Q: The target is a carboxymuconolactone decarboxylase-like domain-containing protein from Alphaproteobacteria.

Target sequence: MTSEALHTDTYARGKALSEQVNPGMEEALQARYDALVPGLSRTIVDVAYGQFYTRGTVDEKTRLLATVAALAALGGQTRPQLKVNVASARAVGATREEISEIIFQMALYGGLPSMINALNAAIEVFEAEEAADG

Starting minibinder sequence: MSERRRYLLANYDPNSPEARALAREFRRQVRLKLLEMAAENGDDEEAEYYLMMKAGDPDVEAAYERLLRKRRRRARR

Here is the predicted structure of the unmutated complex.
């Protein structure tokens, strides 16, 4: 994507992606946060989704695995965000083994207790997946 | 659903409408189960996070309301 195209229609691109992966997210953020922080919901859609996630340099599976790694290394403060991103990685073909290995290696950067907590969060997602299958 | 997964693996194009629809339904189903698990464990902040990401889905909202009523009844005992 050209430099000019990367900065054109960023909200429309961001809204398209956010509705694909988190339908209703902007409206939920708006209802909960925008009275306290004007523009928060639109900024997340426009910037995070429209200017970061949609750059296209890496494929979606690779980006999601990198996100899982970053959240695992940050530790327990991002546990629900870690779980939804593990589920998203699974949804686009990342294996449980790939996710588990990446989380294991984050012990080098976030410590062993953080890595174990992240593995337990991933196990909960795998259990939820099995329960959803039936 | 298992048949759709087998079809998708055999004909995989990650950008196809079929792959995107399967991914969307997979995420929805897993997140609903994560909400149920968080609520059963009493992890109210985590449960609210999953609910917020699915606001407007009547099945999710109804499940969350049922769980909140259960908690209020137990708290009064």
């Amino acid at each position: 994507m050209t430099s000019e195209a990367l900065h054109t229609d960023t909200y429309a691109r961001g809204k398209a992606l956010s509705e694909q992966v988190n339908p209703g997210m902007e409206e939920a953020l708006q209802a909960r946060y925008d009275a306290l922080v004007p523009g928060l919901s639109r900024t997340i859609v426009d910037v995070a989704y429209g200017q970061f996630y949609t750059r296209g340099t890496v494929d979606e599976k690779t980006r999601l695995l990198a996100t899982v790694a970053a959240l695992a290394a940050l530790g327990g403060q991002t546990r629900p965000q870690l779980k939804v991103n593990v589920a998203s990685a699974r949804a686009v073909g990342a294996t449980r083994e790939e996710i588990s290995e990446i989380i294991f290696q984050m012990a080098l950067y976030g410590g062993l207790p953080s890595m174990i907590n992240a593995l337990n969060a991933a196990i909960e997602v795998f259990e939820a997946e099995e329960a959803a299958d039936g | 659903m298992s048949e759709r997964r087998r079809y998708l693996l055999a004909n995989y194009d990650p950008n196809s409408p079929e792959a995107r629809a399967l991914a969307r339904e997979f995420r929805r189903q897993v997140r609903l189960k994560l909400l149920e698990m968080a609520a059963e464990n009493g992890d109210d902040e985590e449960a609210e996070y999953y609910l917020m990401m699915k606001a407007g889905d009547p099945d999710v909202e109804a499940a969350y309301e049922r769980l909140l009523r259960k908690r209020r009844r137990r708290a009064r005992r």

A: All the structures and binding outcomes discussed here are computed predictions, not measurements.

Q: How do the binder mutations Tyr50Phe and Lys54Val affect affinity for the target?

A: They have no discernible effect on predicted affinity, so the starting sequence remains the working design. In the binder's third helix, Phe50 keeps the tyrosine's packing against target Pro80 and Val84 and adds Lys83, which suggests the hydroxyl is dispensable. Binder position 54 only grazes target Pro23 with either side chain.

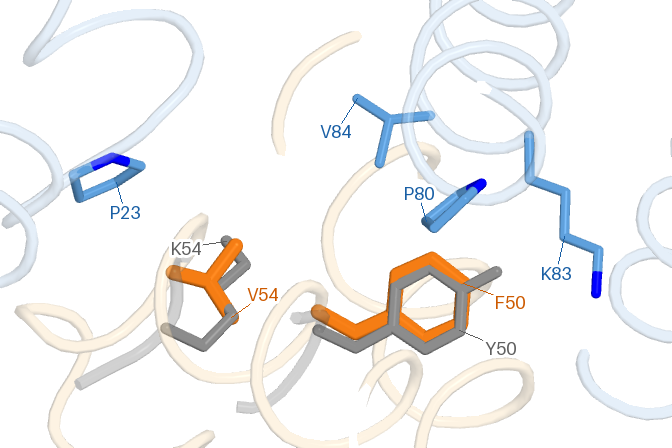
Tyr50Phe and Lys54Val near target Pro23, Pro80, Lys83 and Val84, with old side chains gray, new ones orange and target residues blue. Throughout, dashed lines are the polar contacts of just the one model drawn; the text goes by what most predictions agree on, which may be fewer bonds.

Q: Does the variant with Arg5Phe and Ala19His weaken or strengthen the association?

A: It is predicted to strengthen it, and both mutations enter the working design. In the binder's first helix, Arg5 hardly reaches the target, whereas Phe5 lies against the target's C-terminal Ala132, Asp133 and Gly134. Binder Met1 also gains a backbone hydrogen bond to target Glu130. Position 19 has no lasting contact before or after, so the ring's broad surface is the likelier cause, though it is not tested alone.

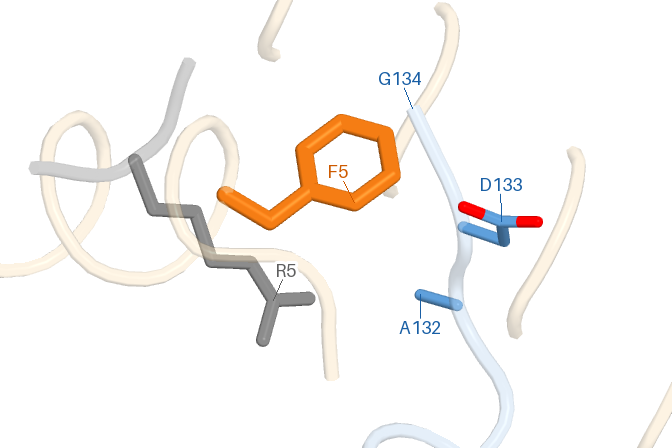
Arg5Phe beside target Ala132, Asp133 and Gly134, with the old binder laid onto the new pose.

Q: If we introduce Arg4Glu and Glu48Ala, should we expect the binder to improve?

A: No, expect no meaningful change, and neither is kept. Binder Arg4 hydrogen-bonds to the backbone of target Gly134, which Glu4 merely brushes. In the third helix, Ala48 gives up a marginal contact with target Arg32. Neither interaction appears to contribute much.

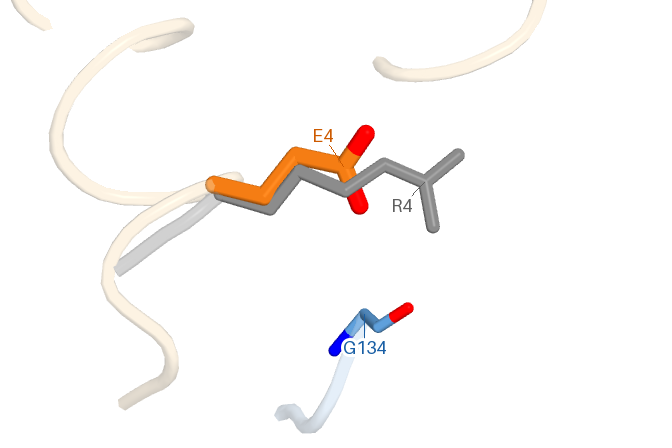
Arg4Glu beside target Gly134.

Q: Could Leu9Lys and Arg24Lys give the binder a tighter hold?

A: No, the modelled hold stays similar, and the working design stands. Leu9, in the binder's first helix, rests on target Arg90 and Ala91. Lys9 forms salt bridges with target Glu129 and Asp133, but loses Ala91 and brings its positive charge close to Arg90. In the second helix, Lys24 lacks the arginine's hydrogen bond to the backbone of target Gln20. The gains and costs may cancel.

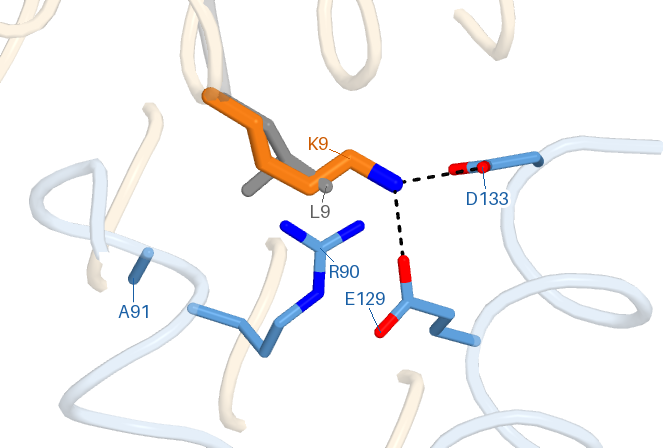
Leu9Lys among target Arg90, Ala91, Glu129 and Asp133.

Q: What happens to binding when the binder carries Tyr12Arg and Arg31Tyr?

A: Binding is predicted to deteriorate, so the pair is dropped. Tyr12, in a binder loop, leans on target Val92, while Arg12 finds no steady partner. In the second helix, Tyr31 still meets target Val84 but loses the arginine's hydrogen bond to Asn22. Lost loop packing or a poorly fitting ring at 31 could be responsible.

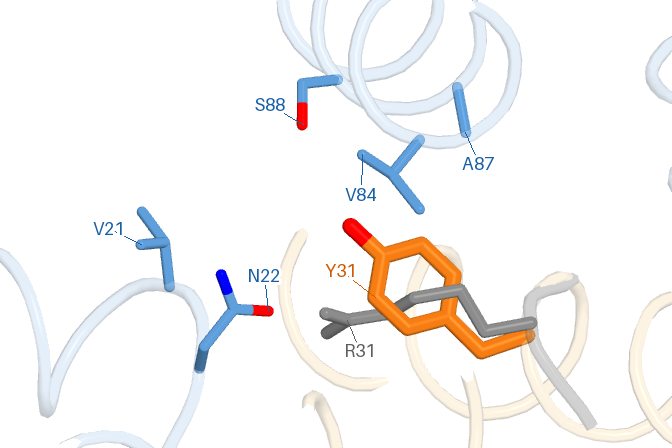
Arg31Tyr with target Asn22, Val84 and their neighbours.

Q: Is Arg31Val with Tyr50Phe harmful or helpful to the complex?

A: Helpful, by prediction, and both are carried forward. Binder Val31 also gives up the bond to target Asn22 and only lightly touches Val84, but binder Arg27 now bonds to that asparagine and contacts target Ala87. Phe50 again adds target Lys83. Since Tyr50Phe is part of an earlier neutral pair, the smaller residue at 31 may be helping by making room for Arg27, but neither mutation is isolated.

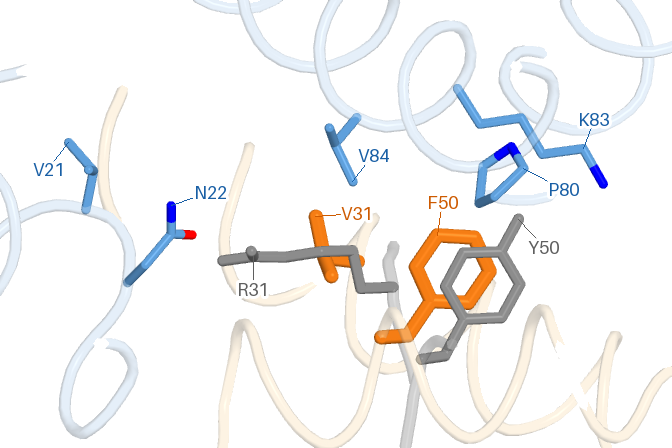
Arg31Val and Tyr50Phe near target Val21, Asn22, Pro80, Lys83 and Val84.

Q: What is the effect of Lys54Met and Leu67Gly on affinity?

A: Predicted affinity increases, and the working design takes both. At the end of the binder's third helix, Lys54 hydrogen-bonds to the backbone of target Val21. Met54 instead settles against target Pro23, a plausible match between nonpolar surfaces. Position 67, in the fourth helix, has no stable target contact either way, so the contacts cannot explain any part it plays.

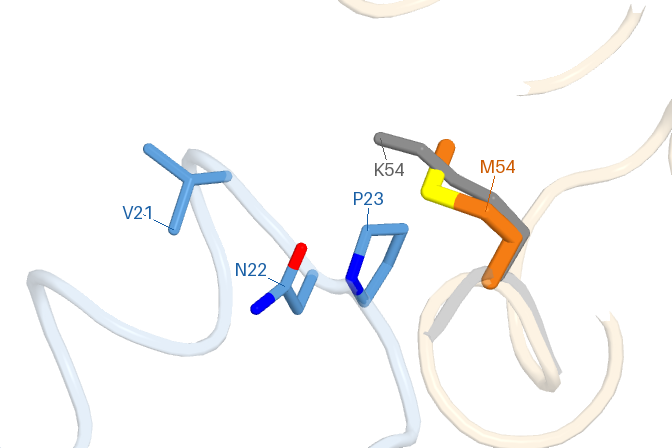
Lys54Met beside target Val21, Asn22 and Pro23.

Q: Do Met37His and Phe50Met weaken or strengthen the association?

A: They do neither in the prediction and are left out. In the second helix, His37 keeps the methionine's contact with target Ala128 but loses Glu124. Binder Met50 retains target Lys83 while letting go of Pro80 and Val84. The contacts do not show why this thinner packing is tolerated.

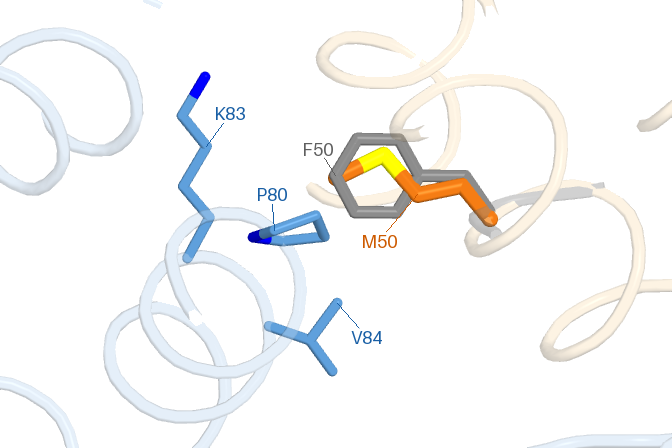
Phe50Met near target Pro80, Lys83 and Val84.

Q: Should we expect an improvement from Glu48Trp and Gly56Thr?

A: No, expect much the same binding, so the working design is unchanged. Binder Trp48 trades a salt bridge with target Arg32 for packing against Arg32 and Tyr33. In the loop after the third helix, Thr56 preserves the glycine's backbone bond to target Pro23 and adds hydrogen bonds to the backbone of Pro23 and Gly24. Such bonds may do little more than replace those made with water.

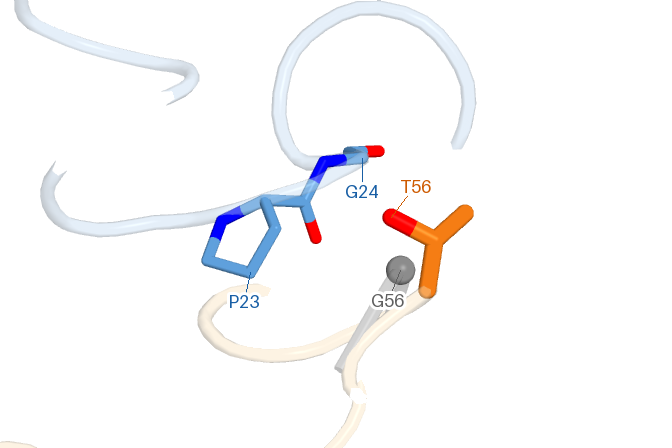
Gly56Thr beside target Pro23 and Gly24.

Q: Could Glu46Asp and Tyr49Trp tighten the binder's hold?

A: No, the computed hold is similar, and neither third-helix mutation is adopted. Asp46, like the longer glutamate, touches target Pro80 and pairs with Lys83 while sitting near the like-charged Glu124. Binder Trp49 stays on target Pro80 and Gln81 but loses Val84, so the larger ring brings no evident advantage.

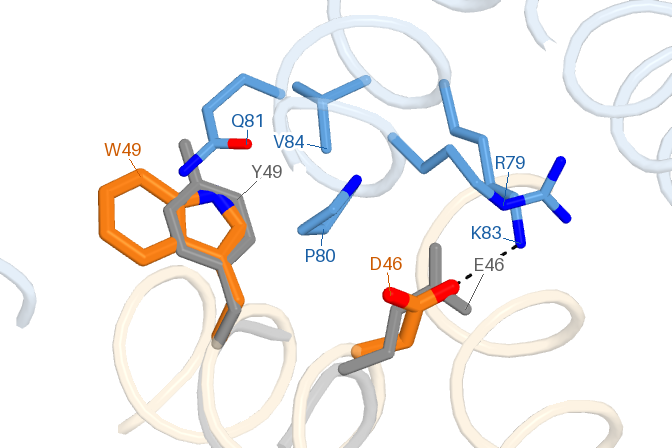
Glu46Asp and Tyr49Trp with target Arg79, Pro80, Gln81, Lys83 and Val84.

Q: What happens to binding with Arg4Leu and Asp57Ser?

A: It is expected to stay level, and both are set aside. Binder Leu4 cannot make the arginine's hydrogen bond to target Gly134, another sign that this bond matters little. Binder loop position 57 only skims target Pro23, whether as aspartate or serine.

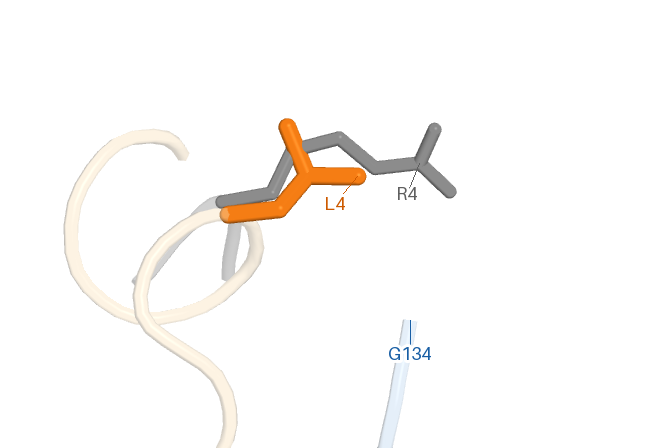
Arg4Leu beside target Gly134.

Q: Are Phe26Pro and Met37Ile harmful or helpful to the complex?

A: Very harmful, according to the prediction, and they are discarded. Phe26, in the binder's second helix, spans target Arg90, Ala91, Glu129 and Ala132, and Pro26 holds none of them. Proline also lacks the amide hydrogen that a helix needs and may distort it. Binder Ile37 loses target Glu124, but His37 does so in a neutral variant, which points toward the proline.

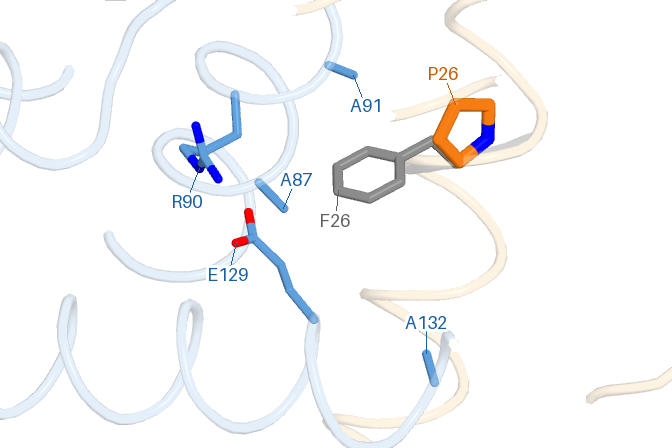
Phe26Pro among target Ala87, Arg90, Ala91, Glu129 and Ala132.

Q: Evaluate the effect of Tyr12Thr and Arg27Pro on affinity.

A: Predicted affinity falls sharply, so the working design stays. Binder Arg27 hydrogen-bonds to target Asn22, Ser88 and the backbone of Val21, linking separate stretches of the target. Pro27 only rests against target Ala87 and Ala91, and may bend the second helix. Binder Thr12 also loses target Val92, so the damage may be shared.

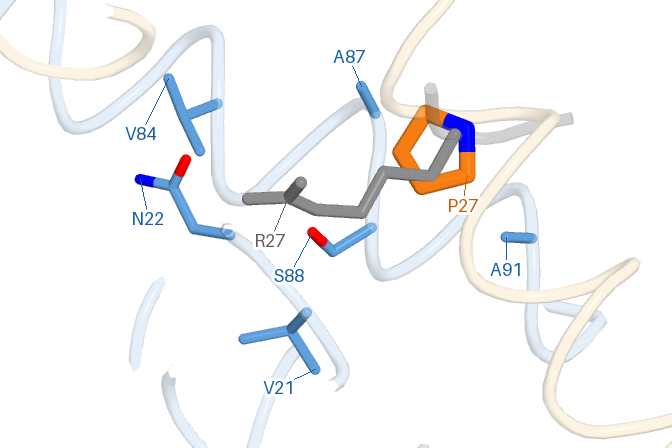
Arg27Pro with target Val21, Asn22, Ala87, Ser88 and Ala91.

Q: Does the variant with Arg24Asn and Ala55Gln weaken or strengthen the association?

A: It weakens the modelled association and is not kept. Binder Asn24 stays against target Gln20 and adds a hydrogen bond to its backbone. In the binder loop, Ala55 makes a backbone bond to target Pro23 and nestles against Gly24, while Gln55 abandons both for Ala28. Binder Arg27 also loses its bond to target Asn22. The longer side chain at 55 may be displacing the loop.

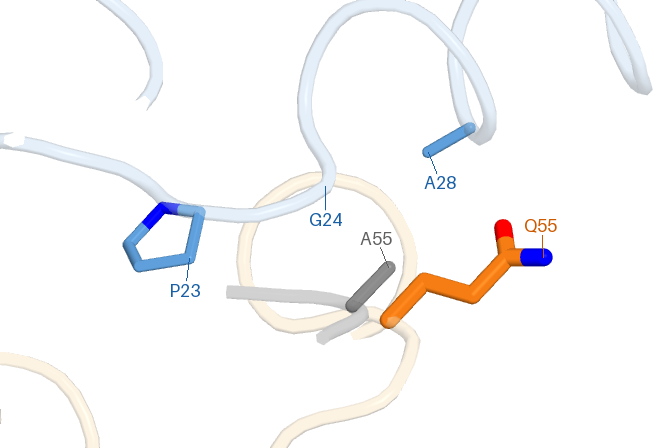
Ala55Gln near target Pro23, Gly24 and Ala28.

Q: If we introduce Tyr12Gln and Ala55Trp, should the binder improve?

A: No, expect a large decline, and neither goes forward. Binder Gln12 loses target Val92. Trp55 leaves target Pro23 and Gly24 for target Ala28 and Ala31, giving up the backbone bond just as glutamine does. That fits a need for a small residue at 55, although position 12 may contribute too.

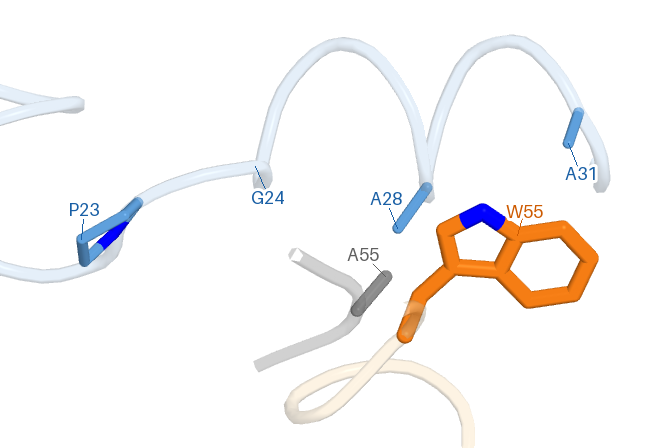
Ala55Trp near target Pro23, Gly24, Ala28 and Ala31.

Q: Could Tyr12Val and Gly56Phe give a tighter hold?

A: No, the predicted hold is looser, and the working design is retained. Binder Val12 still reaches target Val92, but Phe56 exchanges the backbone bond to target Pro23 for contact with Glu27 and Ala28. Thr56 keeps that bond in a neutral variant, so the bond may matter more than glycine itself.

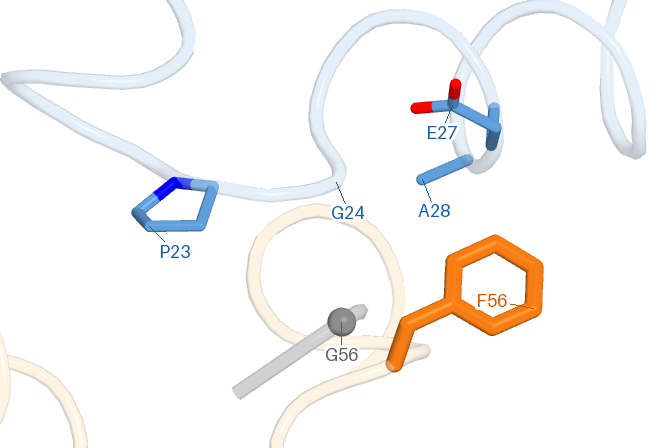
Gly56Phe near target Pro23, Gly24, Glu27 and Ala28.

Q: What happens to binding when the binder carries Phe5Asn and Met53Tyr?

A: It is predicted to worsen, so both are dropped. Binder Asn5 loses the ring's packing on target Ala132, Asp133 and Gly134, and binder Met1 and Ser2 lose backbone bonds nearby. In the third helix, Tyr53 swaps target Met25 for Val84 and adds a hydrogen bond to Asn22. The decline agrees with a useful role for Phe5, without ruling out a cost from Tyr53.

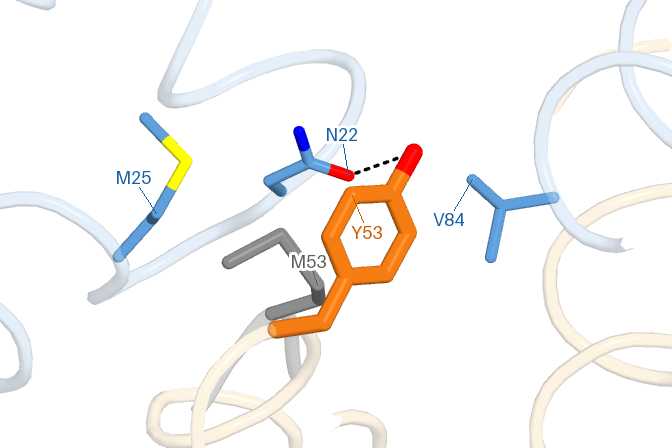
Met53Tyr with target Asn22, Met25 and Val84.

Q: Which design comes out best overall?

A: The working design with Arg5Phe, Ala19His, Arg31Val, Tyr50Phe, Lys54Met and Leu67Gly. It is predicted to bind far better than the start, with a confidently modelled interface.

Its sequence: MSERFRYLLANYDPNSPEHRALAREFRRQVVLKLLEMAAENGDDEEAEYFLMMMAGDPDVEAAYERGLRKRRRRARR

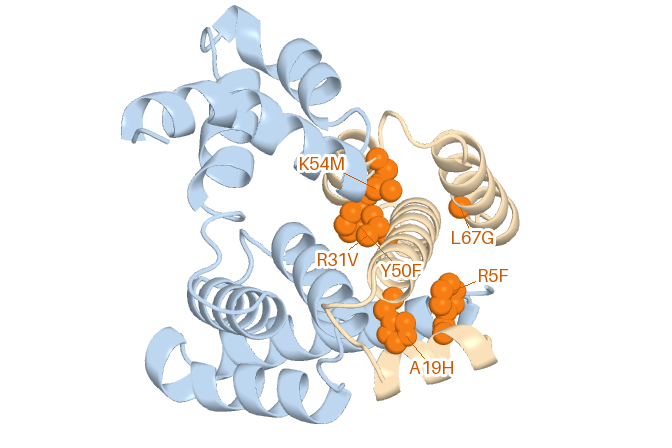
The whole final complex, with the target pale blue, the binder pale orange and side chains that differ from the start as orange spheres.

Q: What does this target want from a binder?

A: The predictions favor an unbroken second helix, with aromatic Phe26 against target Arg90, Ala91 and Glu129, and Arg27 donating hydrogen bonds to target Val21, Asn22 and Ser88. Around these they favor nonpolar binder side chains: Phe5 on the target's C-terminal tail, Tyr12 on its Val92, a compact Val31 by its Val84 and Met54 on its Pro23. Small residues at binder positions 55 and 56 appear to preserve backbone bonds to that proline. An acid at 46 and aromatic rings at 49 and 50 suit the patch around target Pro80 and Lys83, with some latitude.

Because the mutations come in pairs, these individual roles are inferences. The predictions argue most strongly against proline at binder position 26 or 27 and tryptophan at 55. They also discourage tyrosine at 31, glutamine at 55, phenylalanine at 56 and removing the ring at 5 or 12, while extra salt bridges or hydrogen bonds at the edges bring no evident gain.